Editing a minibinder against a Tolypothrix toxin

The target was a toxin from Tolypothrix bouteillei VB521301.

Target sequence: MSSNESETNNVEPPEVKLTAPNLSDSEKTEESTIDIDLSEKWLVVAKNRRVYREWEALTNRYPQNCYRCYQDLCTSPTTRKQGCVFPLKGKAYKGVWEYEVASGDRVYYIPNTEKLKVIIYYAGKHISPAPKP

Starting binder sequence: DRELRRRLRRLDRIFRRFARKVREKARARGEEPEAEAFLAGLRERVRRRTEAGRLRTAQQYVFYMVDRYWEFRREYARRHPGQSRLQ

In silico complex, binder last:
Amino acid sequence: MSSNESETNNVEPPEVKLTAPNLSDSEKTEESTIDIDLSEKWLVVAKNRRVYREWEALTNRYPQNCYRCYQDLCTSPTTRKQGCVFPLKGKAYKGVWEYEVASGDRVYYIPNTEKLKVIIYYAGKHISPAPKP
Amino acid sequence: DRELRRRLRRLDRIFRRFARKVREKARARGEEPEAEAFLAGLRERVRRRTEAGRLRTAQQYVFYMVDRYWEFRREYARRHPGQSRLQ
Repeated sequence: MSSNESETNNVEPPEVKLTAPNLSDSEKTEESTIDIDLSEKWLVVAKNRRVYREWEALTNRYPQNCYRCYQDLCTSPTTRKQGCVFPLKGKAYKGVWEYEVASGDRVYYIPNTEKLKVIIYYAGKHISPAPKP
Repeated sequence: DRELRRRLRRLDRIFRRFARKVREKARARGEEPEAEAFLAGLRERVRRRTEAGRLRTAQQYVFYMVDRYWEFRREYARRHPGQSRLQ
């Protein structure tokens, strides 16, 4: 059987678009206060499916913190927050930012201002040295 | 079923508010036909996802709709270079 399937050169699956983490459904009173903001947003993606699964696992552990992280990456991924959101130093980390989701957990990402896009390449336990892109 | 009807009513309320804002921006840009086409397609997509249990809270609706709006805006800008929002 010749390969019915496939293009071997697209082996790496494309980036996976993130959606907002689920929060608990407390719902009736919250609806009327939800702001609908159409301001230009950054597209936030995981680099691949493995990173996406790591992000989802992180959202299960820290749903509110990851919700805030997602919002911050969508609106202001290049705004420093002391001790929490900052660019990494060093040639191996050019363009890389760190977001502290919890005291022991981090998200590392690369914002692209020209495309208004954020690529998350790591989500999980804080490791030293920081994961390379 | 009662839960689905509740979610669809929530969808309708949120979608109405969202669509109003989209139309306001489209009117300011002279893009009403494109915005109406986007809204019609979005309405159906959101309804199907609600029926499938994939969307249920007001927050989920807002994020889903806003994400789709910016897909639409980026595609529109790709098709109309030189008419982008900045200039």

All structures and outcomes described here were predicted by computer, and none was measured in an experiment.

Trial 1 made the edit W70Q in the binder's third helix and came out ahead of the starting design in the prediction. Tryptophan had lain against target residues L38 through K41, hydrogen bonding to the backbone of L38 and S39. Glutamine bonded to the backbone of S39 and K41 instead, and binder R74 gained contact with target L43. A slim polar side chain may have suited this loop's backbone better than a bulky ring. The variant became the parent, the best design so far and the base for further edits.

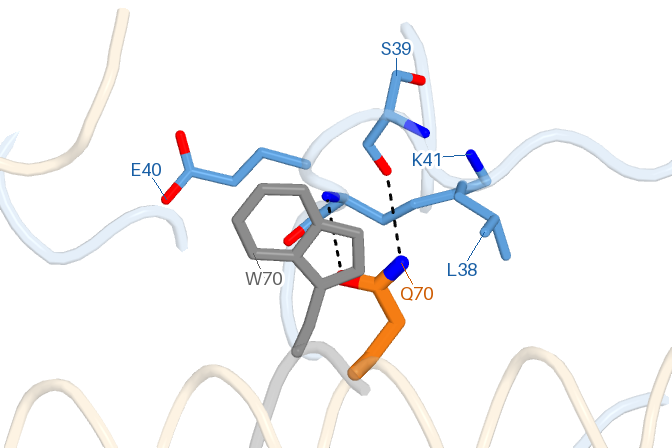
W70Q beside target L38, S39, E40 and K41, with the old side chain in gray, the new one in orange and target residues in blue. These views use one predicted model apiece and draw its polar contacts as dashes; the description keeps to bonds found in a majority of the models.

Trial 2 combined F18Q and R74Q, and fell far behind the parent in the prediction. F18, in the binder's first helix, had rested against target I36 and L38, while binder R74 touched target L43. The variant could not be placed reliably on the target. Putting a polar amide against greasy side chains was a plausible cause, but the two edits were not separated.

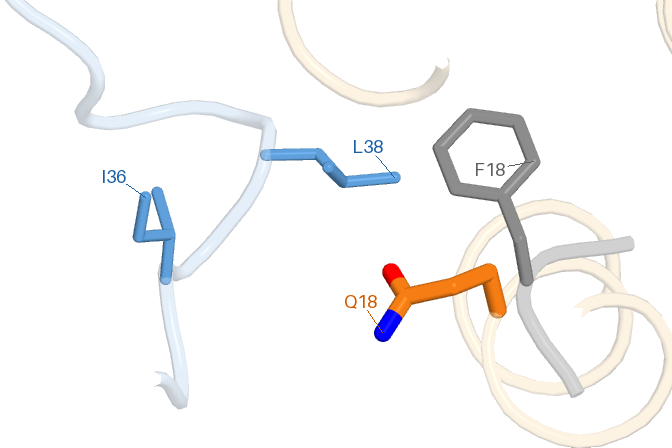
F18Q with target residues I36 and L38.

In trial 3, E71Y was predicted to be severely damaging. The third-helix glutamate had formed a salt bridge with target K17, and with tyrosine there no dependable binding arrangement emerged. The negative charge may have mattered because binder R68 and R74 also lay near that lysine, where they would tend to repel it.

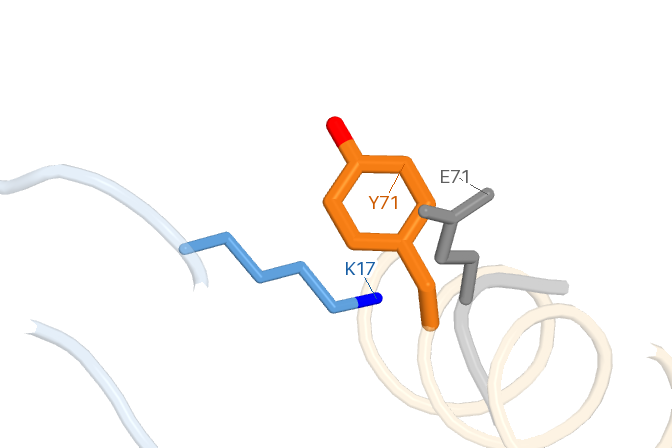
E71Y with target residue K17.

Trial 4 paired R56L with Y69L and came out far behind in the prediction. In the parent, binder loop residue R56 made a salt bridge with target E27, and third-helix Y69 leaned on target L38. The variant's position was too uncertain to read new contacts from, so the lost charge, the lost ring or both could have been responsible.

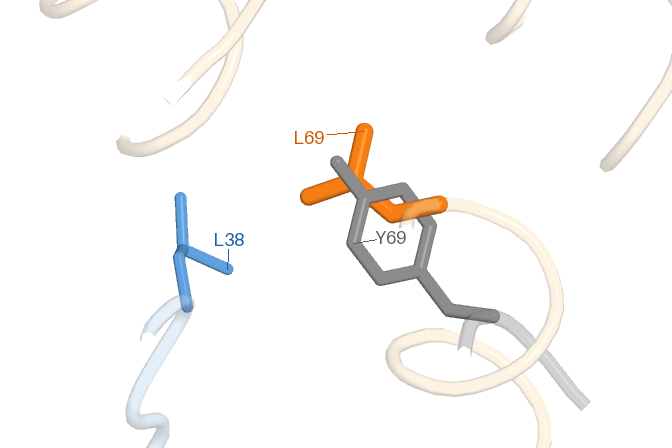
Y69L next to the target's L38.

Trial 5 introduced K25W and R74L, a pair predicted to do heavy damage. Binder K25, in the first helix, had touched target L38, and binder R74 had touched target L43. No trustworthy complex was found. Lysine and arginine can pack through their long carbon stems, so a hydrophobic neighbour need not call for a more hydrophobic replacement.

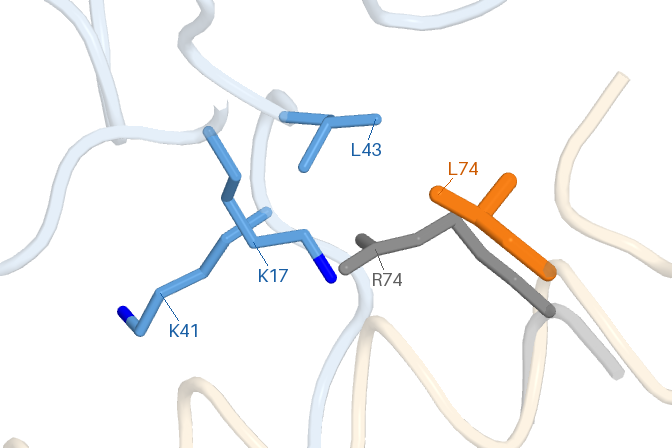
R74L among target residues K17, K41 and L43.

Trial 6 changed the first helix with R17H and K21I, leaving the design far behind in the prediction. Binder R17 had hydrogen bonded to the backbone of target E31 and I34, while binder K21 bonded to the backbone of target I36 and lay against I36 and L38. The variant had no well-defined placement. The shorter replacements may have lacked the reach to hold this stretch.

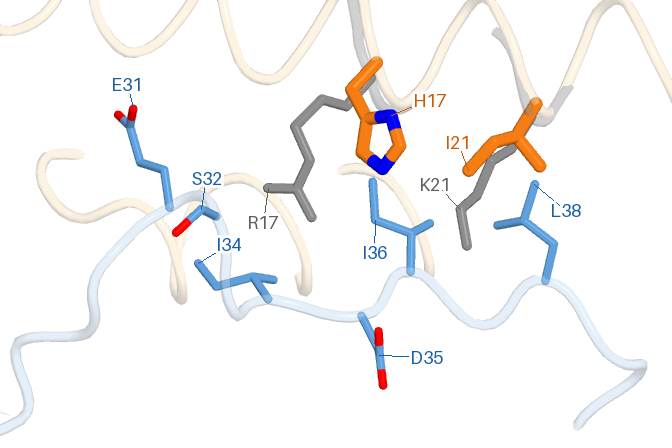
K21I and R17H alongside target E31, S32, I34, D35, I36 and L38.

In trial 7, R56E was predicted to be tolerated, with no real change, and the parent was kept. Reversing the charge in this binder loop removed the salt bridge to target E27, and binder T57 and Q59 lost contact with target E27 and S26, respectively. That part of the interface apparently contributed little, which made Y69L the likelier source of damage in trial 4.

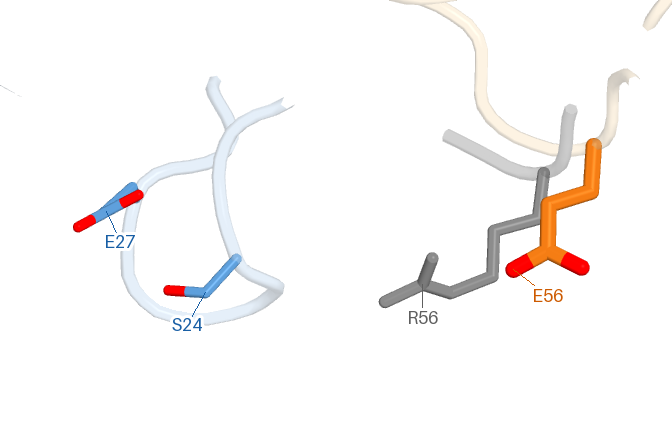
R56E with target residues S24 and E27.

Trial 8 brought together R45E and R85M and came out ahead in the prediction. Binder position 45, in the second helix, had no lasting contact with the target before or after. Binder loop residue R85 had only grazed target E40, and methionine made no stable contact. Binder R68 no longer sat close to target K17, perhaps easing repulsion, but the contacts did not clearly explain the gain. Both edits passed into the new parent.

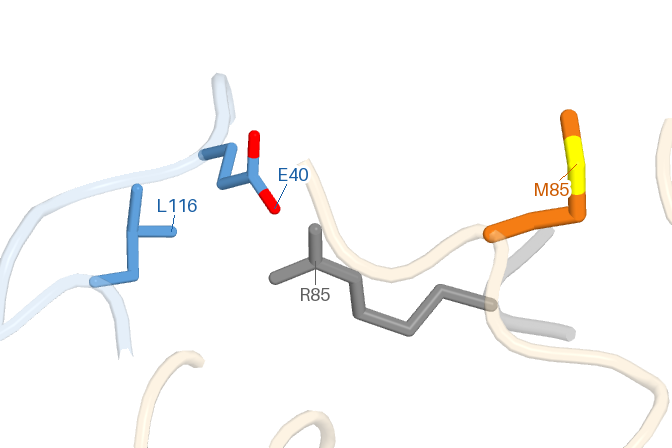
R85M with target residues E40 and L116.

Trial 9, R13N with D67W, was predicted to be damaging. Salt bridges from binder R13 to target E31 and from binder D67 to target K17 disappeared. The binder settled in a different pose, with the asparagine making no steady contact and the tryptophan against target V45, A46, N48, R49 and Y52. The ring's new contacts thus belonged to another, less favored arrangement.

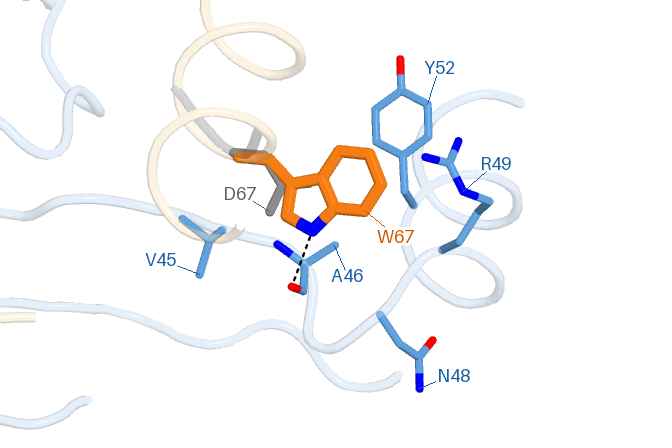
D67W with target V45, A46, N48, R49 and Y52, the old binder overlaid on the new pose.

Trial 10 restored the original tryptophan with Q70W and landed far behind in the prediction. It removed the glutamine that bonded to the backbone of target S39 and K41, and no reliable pose remained. This reinforced the preference seen in trial 1. Because the starting design had docked with tryptophan there, the cost probably also depended on the rest of the sequence.

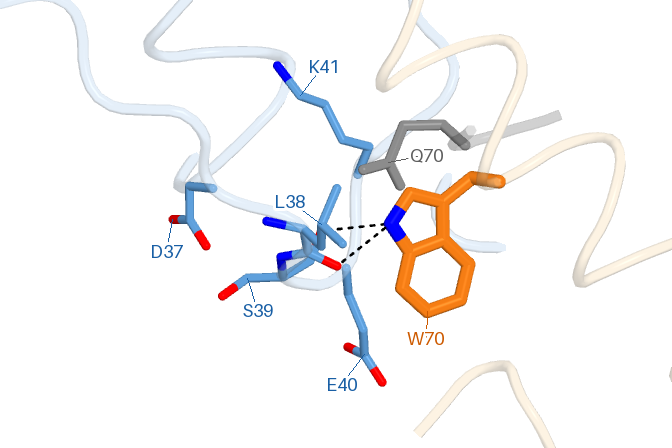
Q70W beside target D37, L38, S39, E40 and K41.

With R17K, trial 11 came out about level in the prediction, and the edit was not kept. Lysine still lay against target I36 but lacked arginine's hydrogen bonds to the backbone of target E31 and I34. A long, positively charged side chain seemed sufficient at this first-helix position, even without those bonds.

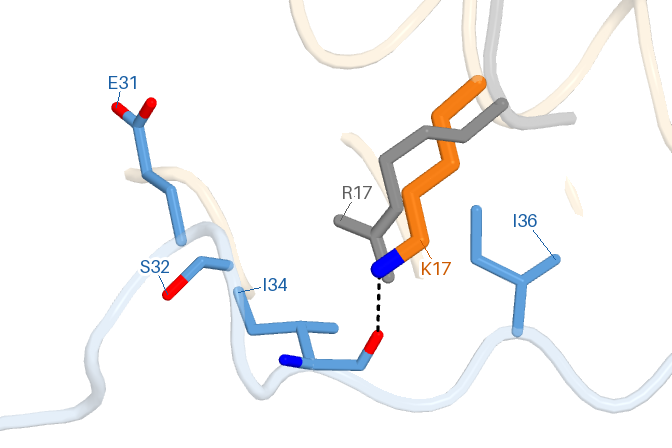
R17K with target E31, S32, I34 and I36.

Trial 12 placed A58K in the third helix and came out behind in the prediction. Alanine had sat against target E31. Lysine kept that contact, bonded to the E31 backbone and reached target I34, while binder R17 lost its backbone bonds to the same residues. Since trial 11 had shed those bonds without evident cost, crowding at a site suited to a small residue may have been the larger problem.

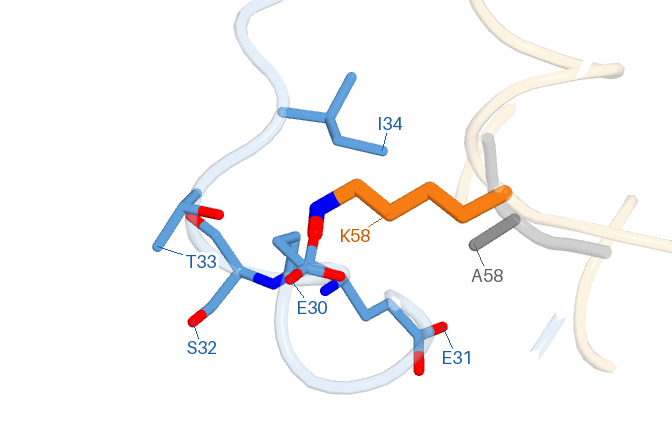
A58K alongside target residues E30 through I34.

Trial 13 joined R17N to V66F, and the predicted damage was large. Binder R17 had reached target E31, I34 and I36, whereas third-helix V66 only brushed target I36, D37 and L38. No credible complex emerged. Asparagine may have been too short, or phenylalanine too large for the space around valine, and the trial could not distinguish these explanations.

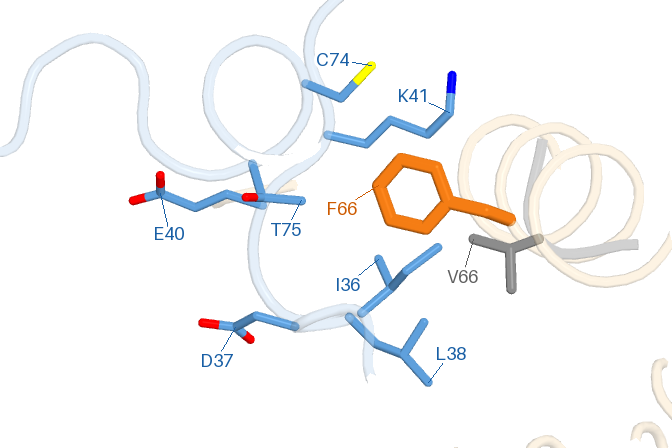
V66F among target I36, D37, L38, E40, K41, C74 and T75.

In trial 14, K21Y alone put the design far behind in the prediction. The parent's lysine ran along target I36 and L38, and the variant's placement was unreliable. A rigid ring may have fitted poorly where a flexible chain had lain. This also suggested that replacing K21 had contributed to the outcome of trial 6.

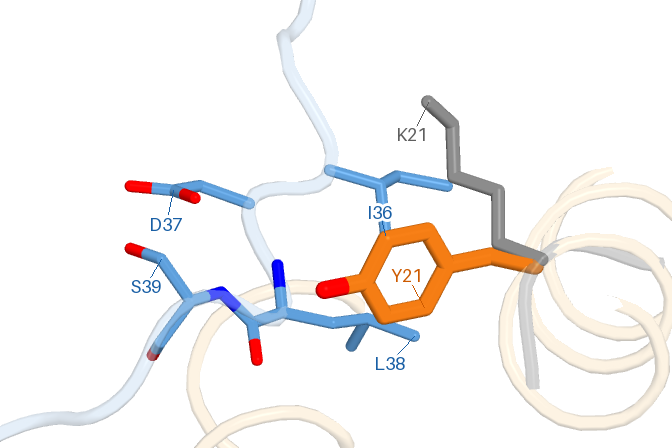
K21Y with target I36, D37, L38 and S39, the variant overlaid on the parent's pose.

Trial 15 tested Y69M, which was predicted to be strongly damaging. Methionine still touched target L38, as tyrosine had. Binder V22 lost contact with that leucine, while new contacts appeared elsewhere, including a bond from binder R73 to its backbone. These shifts did not explain so large a drop, although trials 4 and 15 were both consistent with a need for tyrosine's broad ring.

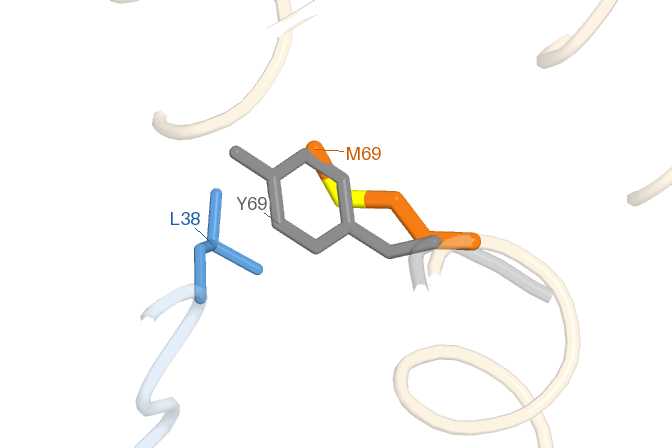
Y69M next to target L38.

Trial 16 carried Q59H and F63W, both in the third helix, and was predicted to be tolerated without gain. Histidine settled against target T29 and I34, where glutamine had only skimmed target I34 and Y67. Tryptophan retained phenylalanine's contacts with target A20 and Y67, added Y70 and Q71, and hydrogen bonded to Y67. The added contact brought no predicted advantage, so the parent stayed.

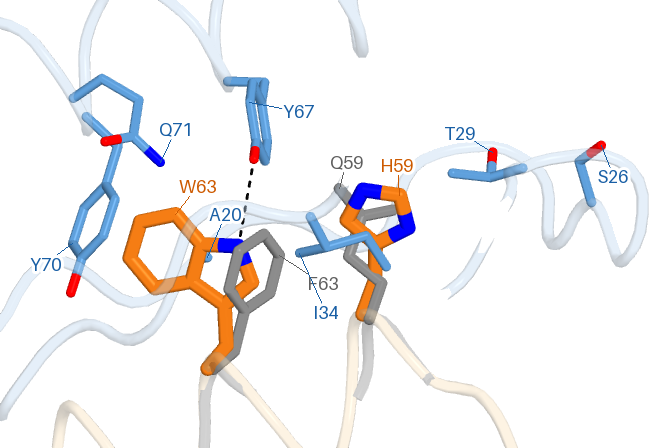
F63W and Q59H with target A20, S26, T29, I34, Y67, Y70 and Q71.

Trial 17 combined F63W with D67M and finished roughly even with the parent in the prediction. Tryptophan again spread over target A20, Y67, Y70 and Q71, now reaching C74 too. Methionine exchanged aspartate's salt bridge to target K17 for contact with target K41 and C74. Gains and losses may have cancelled, or both may have been minor. Neither edit was carried forward.

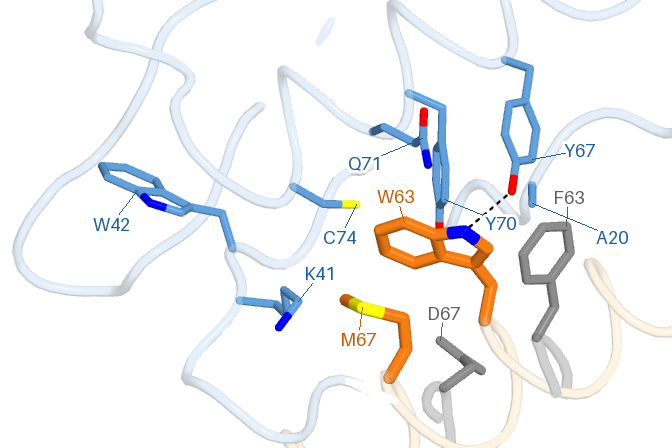
F63W and D67M with target A20, K41, W42, Y67, Y70, Q71 and C74.

In trial 18, E71I came out far behind in the prediction. In this parent the glutamate only lightly touched target K17, and isoleucine made similarly faint contact with target K17 and L43. However, binder D67 lost its salt bridge to K17 and bonded to target Y70 instead. Together with trial 3, this suggested that E71 supported the arrangement of charges around the lysine even when its own contact was slight.

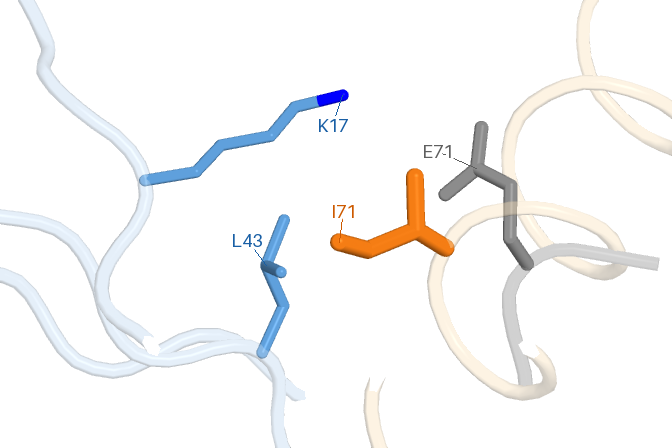
E71I with target residues K17 and L43.

Trial 19 made the edits F63D and M85R, which together were predicted to be highly advantageous. Aspartate preserved phenylalanine's contacts with target A20 and Y67 and added a hydrogen bond to Y67. Binder Q59 also gained a bond to that tyrosine and contact with target I34. The restored R85, like methionine, had no stable target contact. A small acceptor at position 63 may have let both polar side chains engage the tyrosine, though neither edit was tested alone. The variant became the parent.

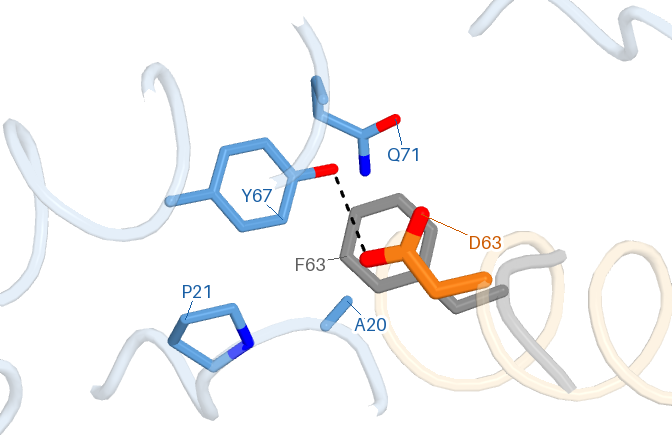
F63D with target A20, P21, Y67 and Q71.

The design from trial 19 was the best overall and came out far ahead of the start in the prediction, with a confidently modelled interface. It differed from the start by R45E, F63D and W70Q.

Final binder sequence: DRELRRRLRRLDRIFRRFARKVREKARARGEEPEAEAFLAGLREEVRRRTEAGRLRTAQQYVDYMVDRYQEFRREYARRHPGQSRLQ

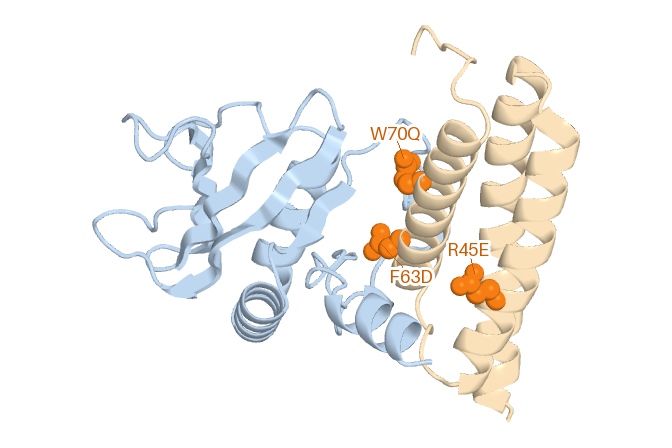
The whole final complex, with the target in pale blue, the binder in pale orange and the side chains that differ from the start as orange spheres.

The predictions favored a binder that held the target's I34 to K41 loop with its first and third helices. Binder F18, K21, V22, K25, V62 and Y69 covered the hydrophobic residues there. Single edits supported a flexible lysine at 21 and tyrosine at 69, while the evidence for F18 and K25 came only from paired edits. Binder position 70 favored glutamine, bonded to the loop's backbone. Near target E31, the favored binder kept a salt bridge from R13, a long positive side chain at 17 and a small one at 58.

Around target Y67, the best predicted design used the compact polar side chains of binder Q59 and D63. Around target K17, it used binder D67 and E71, and neither replacement of that glutamate was tolerated. The charge at binder position 56 mattered little. The predictions argued against added bulk at binder positions 21, 58 and 70, against aliphatic replacements at 69, and against neutralizing 71. On the whole, they favored keeping the existing hydrophobic contacts and surrounding them with well-placed polar groups over adding larger, greasier side chains.